Editing an antibody Fv against a STAS domain-containing protein

The target is a STAS domain-containing protein from a Deltaproteobacteria bacterium: MAANFRISTRKDADGIHLRLQGDFDGSSAYELLNVLKSRCRGISRVFIHTGRLRSVHPFGLGVFGSNLDFLKNRAVRVVYCGRHAAEISPGVRP

The starting Fv, numbered sequentially along each of its VH and VL chains: VH: DVQLVESGGGLVQPGGSRKLSCSASGFTFSDDYMHWVRQAPEKGLEWVAYILPDSSYKYYADTVKGRFTISRDDPKNTLFLQMTSLRSEDTAMYYCVRESDGYDGEYFDFWGQGTTLTVSS VL: DIVMTQATSSVPVTPGESVSISCRSSKSLLDLLGEESLYWFLQRPGQSPQLLIYRASNRASGVPDRFSGSGSGTAFTLTISRLEAEDVGVYYCMQGVSFPYTFGAGTKLELK

Every structure and outcome here is a computed prediction, with no laboratory measurement behind it.

1. Swapping VH Leu52→Lys and VL Leu33→Val in the starting design is predicted to weaken binding greatly. VH Leu52 rests against target His49, while VL Leu33 nestles among target Ile7, Ser8, Thr9 and Val35. The variant cannot be placed reliably on the target. Lysine brings positive charge to an arginine-rich surface and valine has a shorter reach, so either could be responsible.

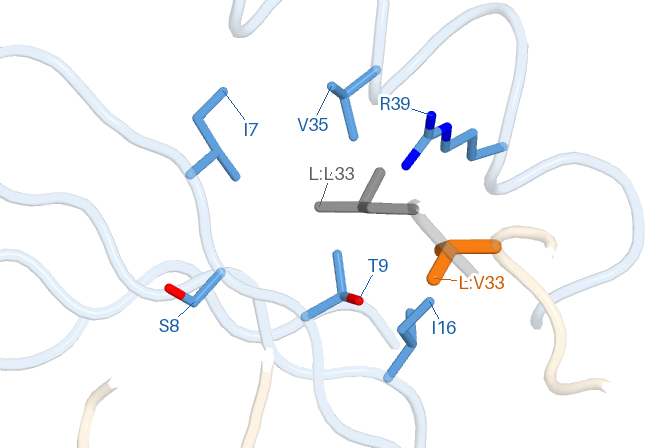
VL Leu33→Val, with the old side chain in gray, the new one in orange, and target residues including Ile7, Ser8, Thr9 and Val35 in blue. These views use one predicted model apiece and draw its polar contacts as dashes; some don't hold up in repeat predictions, and the text doesn't count them.

2. With VH Tyr33→Gln and VH Asp54→Pro, the Fv is predicted to bind far more weakly than the start. The tyrosine lies against target Arg19 and His49 and hydrogen-bonds to the histidine, while the aspartate touches target Gly82. No dependable complex emerges, perhaps because the ring is lost or because proline constrains CDR-H2.

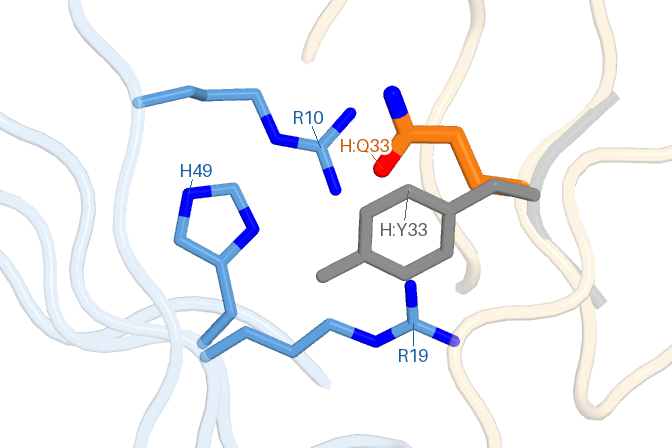
VH Tyr33→Gln, overlaid on the earlier pose beside target Arg10, Arg19 and His49.

3. The pair VH Leu52→Phe and VL Phe99→Arg is predicted to be strongly deleterious. In the start, VH Leu52 touches target His49, and VL Phe99 lies against target Arg10 and Asp12 while pairing its backbone with that of Lys11. The variant's placement is uncertain, but repulsion between the new arginine and target Arg10 is a plausible cause.

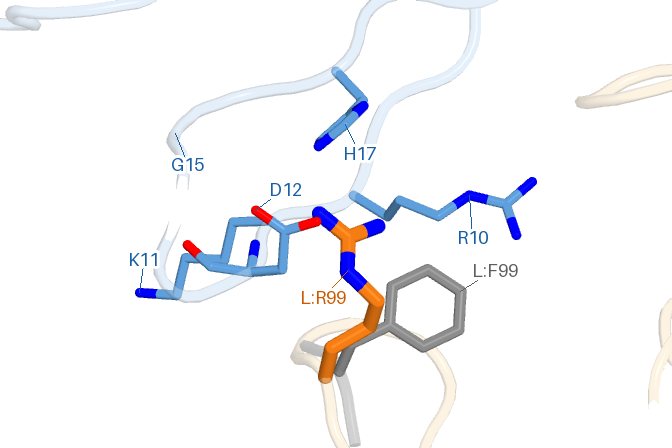
VL Phe99→Arg, overlaid on the earlier pose near target Arg10, Lys11 and Asp12.

4. Combining VH Leu52→Tyr with VH Tyr59→Ile is predicted to strengthen binding, making this the best design so far. VH Tyr52 still meets target His49, but also reaches Arg19 and hydrogen-bonds to His17. VH Ile59 only grazes target Asp12, giving up the old hydrogen bond to the Ala13 backbone. Nearby, VH Asp54 gains a hydrogen bond to the backbone of target Arg83, VH Tyr33 lets go of target His49, and VH Tyr57 trades its bond to target Asp12 for contact with His49. The new tyrosine may outweigh the losses, though the swaps are not tested separately.

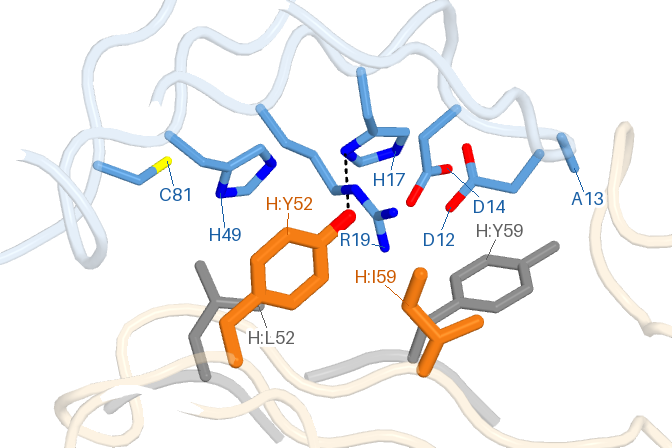
VH Leu52→Tyr and VH Tyr59→Ile with target Asp12, Ala13, His17, Arg19 and His49.

5. Adding VH Tyr33→Glu and VL Phe99→Lys to the step 4 design is predicted to weaken binding sharply. Both swaps remove rings that lie against target arginines: Arg19 and Arg52 for the tyrosine, Arg10 for the phenylalanine. No reliable pose remains. Glutamate's complementary charge apparently cannot make up for the lost packing, the lysine near target Arg10, or both.

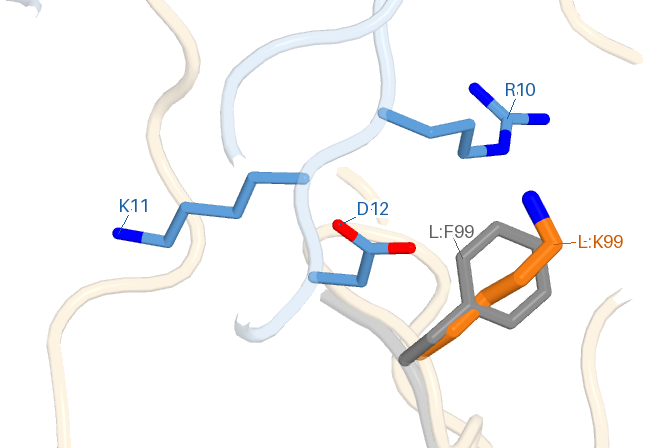
VL Phe99→Lys, superimposed on the earlier pose with target Arg10, Lys11 and Asp12.

6. Together, VH Tyr103→Asp and VL Tyr101→Leu are predicted to be beneficial, and both carry forward. VH position 103 only brushes target Arg6, before and after. VL Leu101 stays against target Arg10 but loses the tyrosine's hydrogen bond to it. These contacts do not explain the gain, although aspartate may help through longer-range attraction to the basic surface.

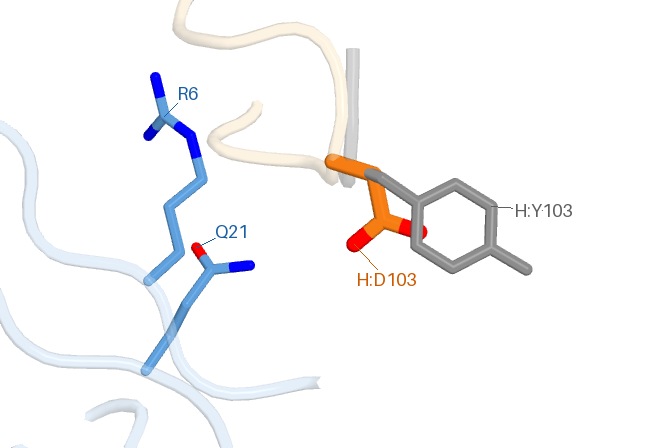
VH Tyr103→Asp near target Arg6 and Gln21.

7. With VH Glu106→Asp and VH Phe108→Leu, the variant is predicted to bind more weakly than the step 6 design. The glutamate touches target Ser8 and forms a salt bridge with Arg19. Aspartate keeps that bridge, adds another to Arg6 and hydrogen-bonds to Ser8. VH position 108 hardly meets target Arg10 either way, and VH Asp54 loses its packing against target Arg83. The contacts give no clear reason, though the phenylalanine might support CDR-H3 from within.

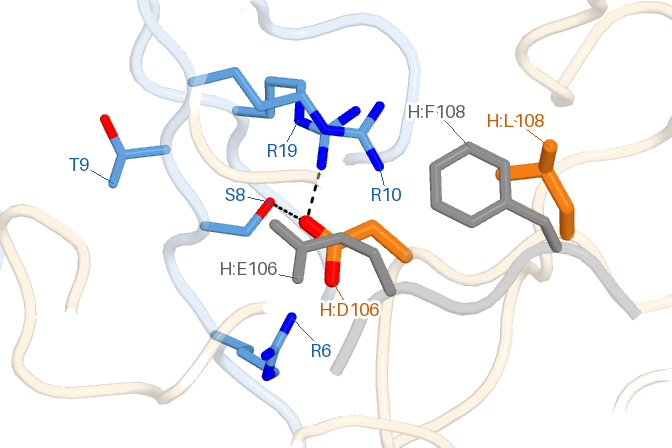
VH Glu106→Asp and VH Phe108→Leu with target Arg6, Ser8, Arg10 and Arg19.

8. Pairing VH Asp31→Glu with VL Leu101→Phe is predicted to weaken binding. VH position 31 hydrogen-bonds to target Arg52 through its backbone, so a longer side chain has little to add, and phenylalanine meets target Arg10 as leucine does. VH Glu106 gains contact with target Arg10, but packing is lost between VH Asp54 and target Arg83 and between VL Ser98 and target Lys11. The cost may be indirect.

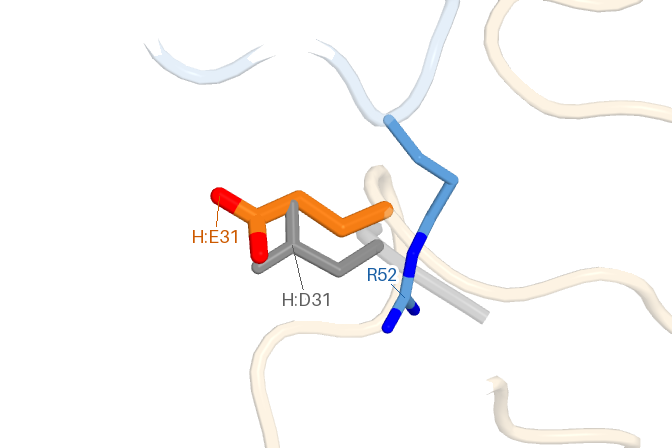
VH Asp31→Glu beside target Arg52.

9. The swaps VH Tyr50→Lys and VH Gly105→Ala are predicted to be highly deleterious. The tyrosine hydrogen-bonds to target Arg19, while the glycine has no consistent target contact. The variant yields no trustworthy complex. Replacing an arginine's partner with a like charge is a likely problem, though alanine could also disturb CDR-H3.

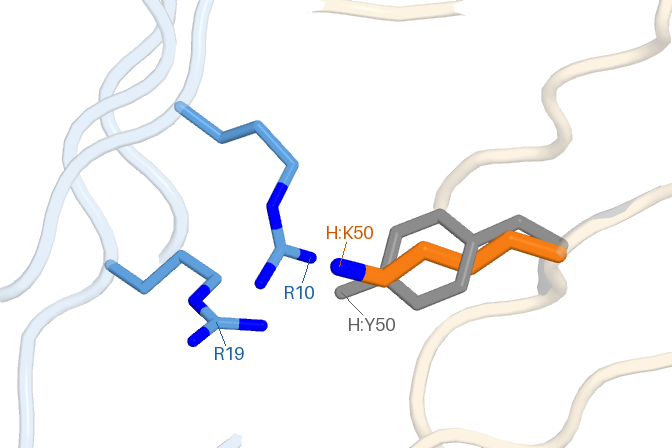
VH Tyr50→Lys, overlaid on the earlier pose with target Arg10 and Arg19.

10. An Fv carrying VH Asp32→Trp and VL Leu101→Met is predicted to bind more weakly. Tryptophan lies against target Arg52 but cannot reproduce the aspartate's salt bridge, which may account for the decline. Methionine preserves the contact with target Arg10, while VH Asp54 stops packing against target Arg83.

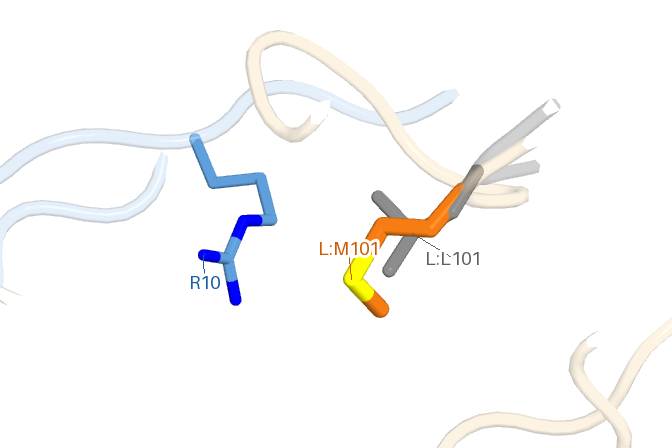
VL Leu101→Met beside target Arg10.

11. Introducing VH Tyr57→Phe and VL Asp31→Tyr is predicted to weaken binding substantially. Phenylalanine keeps the contacts with target His17, Phe47 and His49 and adds Cys81. The aspartate sits against target Thr9, whereas its bulky replacement only skims Thr9 and Arg10. VL Leu33, VL Ser98 and VH Asp54 lose packing with target Ser8, Lys11 and Arg83, respectively, suggesting a looser fit overall.

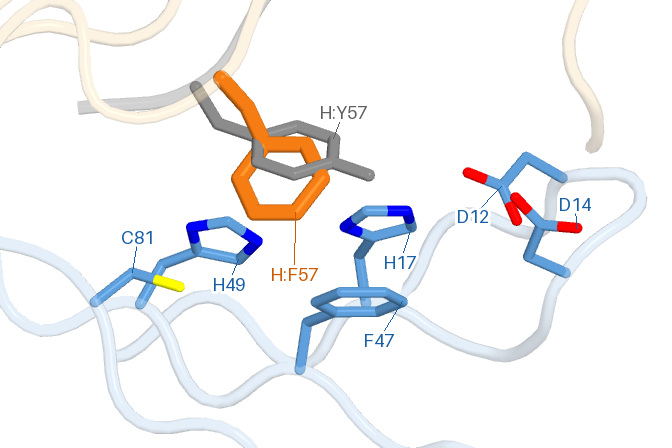
VH Tyr57→Phe among target His17, Phe47, His49 and Cys81.

12. VH Tyr50→Arg, combined with the reversion VH Asp103→Tyr, is predicted to be severely deleterious. This removes the hydroxyl that bonds to target Arg19 and an acid on the fringe of target Arg6, and the Fv no longer has a well-defined placement. As in step 9, a positive charge facing target Arg19 is a reasonable suspect.

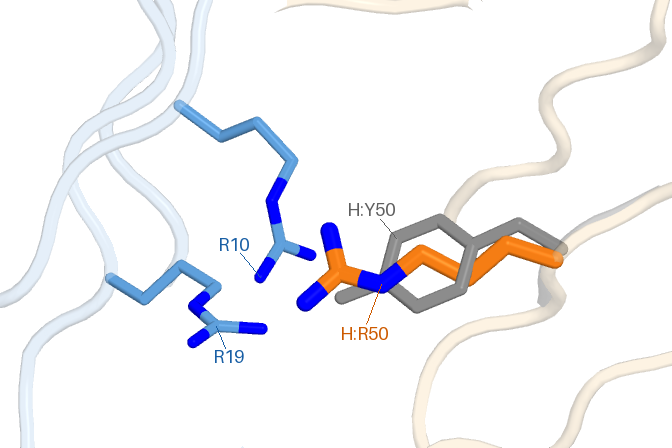
VH Tyr50→Arg, superimposed on the earlier pose near target Arg10 and Arg19.

13. With VH Asp103→Gly and VL Leu101→Lys, the design is predicted to bind much more weakly. The aspartate scarcely reaches target Arg6, but the leucine rests directly on target Arg10, which lysine would probably repel. Both swaps make the Fv more positive, and its pose is too uncertain to show new contacts.

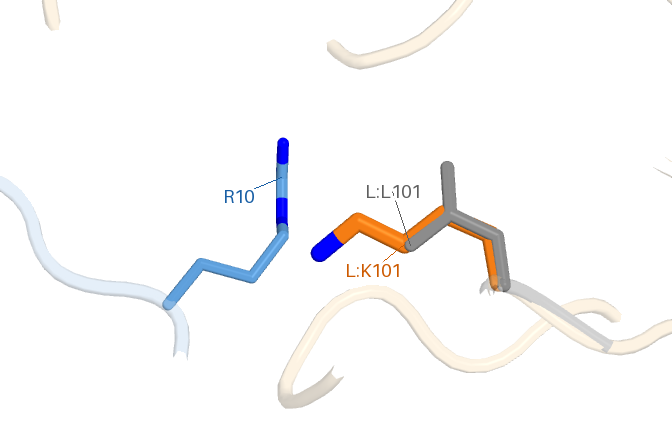
VL Leu101→Lys, overlaid on the earlier pose beside target Arg10.

14. The combination of VH Gly105→Arg and VL Leu33→Phe is predicted to weaken binding greatly. Like glycine, the arginine finds no lasting partner. Phenylalanine meets target Ile7, Ser8, Thr9 and Val35 just as leucine does, and VH Tyr57 loses contact with target Phe47. So little change hardly explains the drop, although added positive charge, loop strain or crowding could contribute.

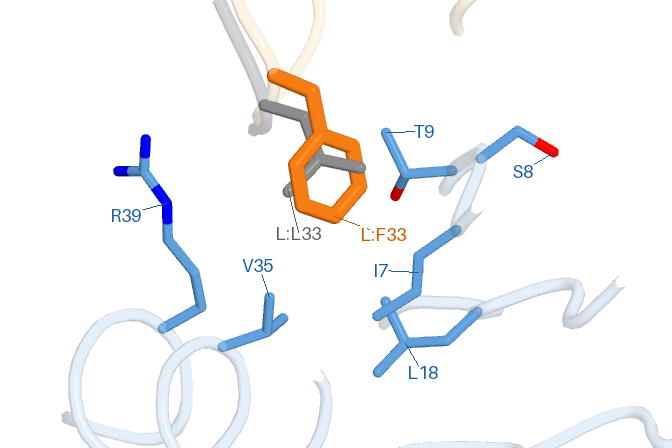
VL Leu33→Phe among target Ile7, Ser8, Thr9 and Val35.

15. Swapping VH Ile59→Val and VL Leu101→Ser is predicted to be deleterious. VH position 59 stays at the margin of target Asp12, while serine loses leucine's contact with target Arg10, probably because it is too short. VH Tyr50 loses its bond to target Arg19, and VL Ser98 and VL Phe99 lose packing with target Lys11 and Asp12. New contacts from VH Pro53 to target Arg52 and from VH Gly102 to target Gln21 apparently do not compensate.

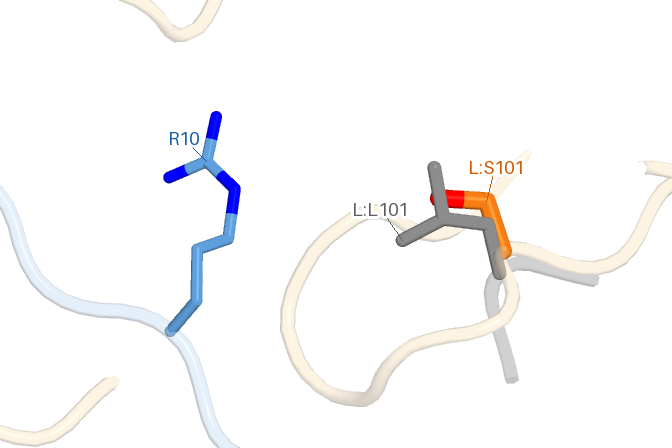
VL Leu101→Ser next to target Arg10.

16. With VH Asp101→Glu and VL Phe99→Leu, the Fv is predicted to bind more tightly and becomes the best design so far. Glutamate retains the hydrogen bond to target Ser8 and the packing against Gln21. It gives up backbone hydrogen bonds to target Gln21 and Arg52 but forms salt bridges with Arg19 and Arg52. Leucine preserves the phenylalanine's contacts. Elsewhere, VH Tyr50, Gly102 and Glu106 gain polar contacts with target Arg10, Gln21 and Arg6, respectively, while VH Asp54 loses its salt bridge and packing with target Arg83. Glutamate's longer reach plausibly helps, but the swaps share the credit.

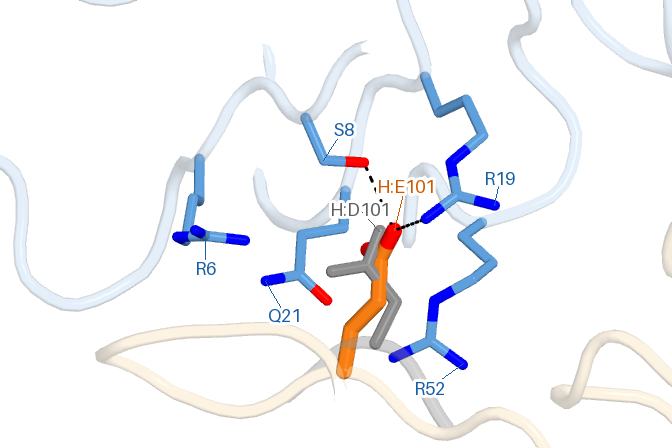
VH Asp101→Glu with target Ser8, Arg19, Gln21 and Arg52.

17. On the step 16 design, VH Tyr33→Leu and VL Ser98→Glu are predicted to weaken binding. Glutamate makes fuller contact with target Lys11 than serine does, but leucine only grazes target Arg19, where tyrosine lies against both Arg19 and Arg52. VH Tyr50 also loses its hydrogen bonds to target Arg10 and Arg19, and VH Glu101 its packing with target Gln21. The ring may help organize this arginine cluster.

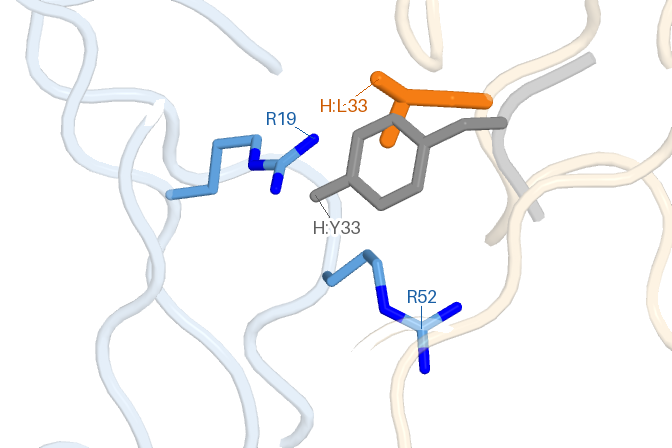
VH Tyr33→Leu beside target Arg19 and Arg52.

18. The pair VL Asp31→Glu and VL Leu101→Met is predicted to be deleterious. The original residues sit against target Thr9 and Arg10, respectively, and their longer replacements make only glancing contact. VL Leu33 also slips off target Ser8. The poorer VL fit seems to outweigh a restored salt bridge between VH Asp54 and target Arg83.

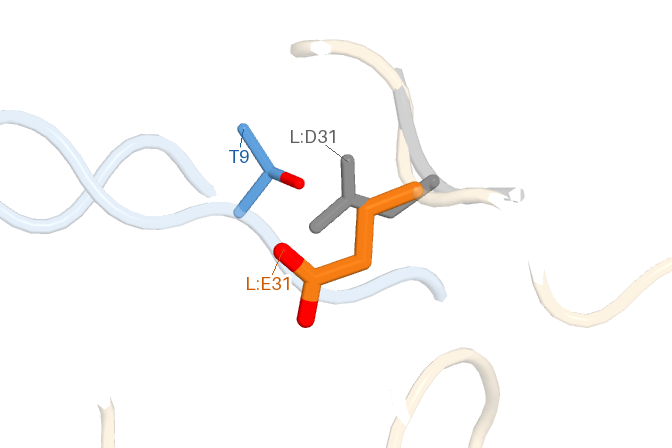
VL Asp31→Glu next to target Thr9.

The best design overall comes from step 16 and is predicted to bind far more tightly than the start. It carries VH Leu52→Tyr, Tyr59→Ile, Asp101→Glu and Tyr103→Asp, along with VL Phe99→Leu and Tyr101→Leu.

Its sequence is: VH: DVQLVESGGGLVQPGGSRKLSCSASGFTFSDDYMHWVRQAPEKGLEWVAYIYPDSSYKIYADTVKGRFTISRDDPKNTLFLQMTSLRSEDTAMYYCVRESEGDDGEYFDFWGQGTTLTVSS VL: DIVMTQATSSVPVTPGESVSISCRSSKSLLDLLGEESLYWFLQRPGQSPQLLIYRASNRASGVPDRFSGSGSGTAFTLTISRLEAEDVGVYYCMQGVSLPLTFGAGTKLELK

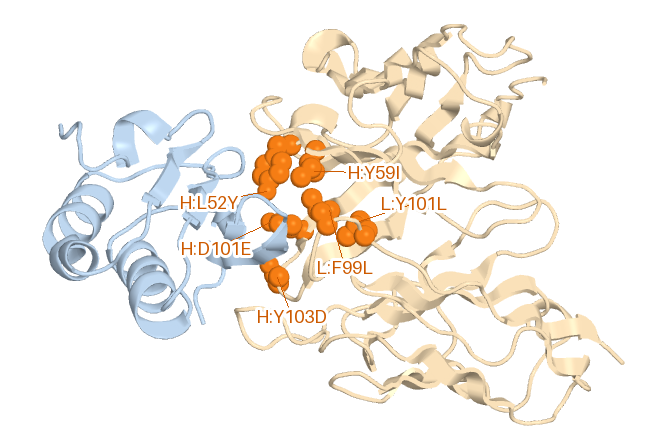
The final complex, with the target in pale blue, the Fv in pale orange, and side chains that differ from the start as orange spheres.

Because the swaps come in pairs, preferences at single positions are inferences. The predictions favor meeting target Arg6, Arg10, Arg19 and Arg52 with acids and tyrosines. VH Asp32, Glu99, Glu101 and Glu106 supply the salt bridges, while VH Tyr33 provides packing and VH Tyr50 hydrogen bonds. VH Tyr52 and Tyr57 extend the aromatic surface over target His49 and His17.

In VL, the predictions favor moderate size: Asp31 and Leu32 beside target Thr9, Leu33 in the patch around target Ile7 and Val35, and Leu99 and Leu101 against target Arg10. The backbones at VL positions 97 and 99 pair with that of target Lys11.

Above all, the predictions argue against added positive charge, since every step that introduces lysine or arginine is predicted to weaken binding greatly. They also disfavor losing the ring at VH position 33, enlarging VL Asp31 and replacing VL Leu33 or Leu101.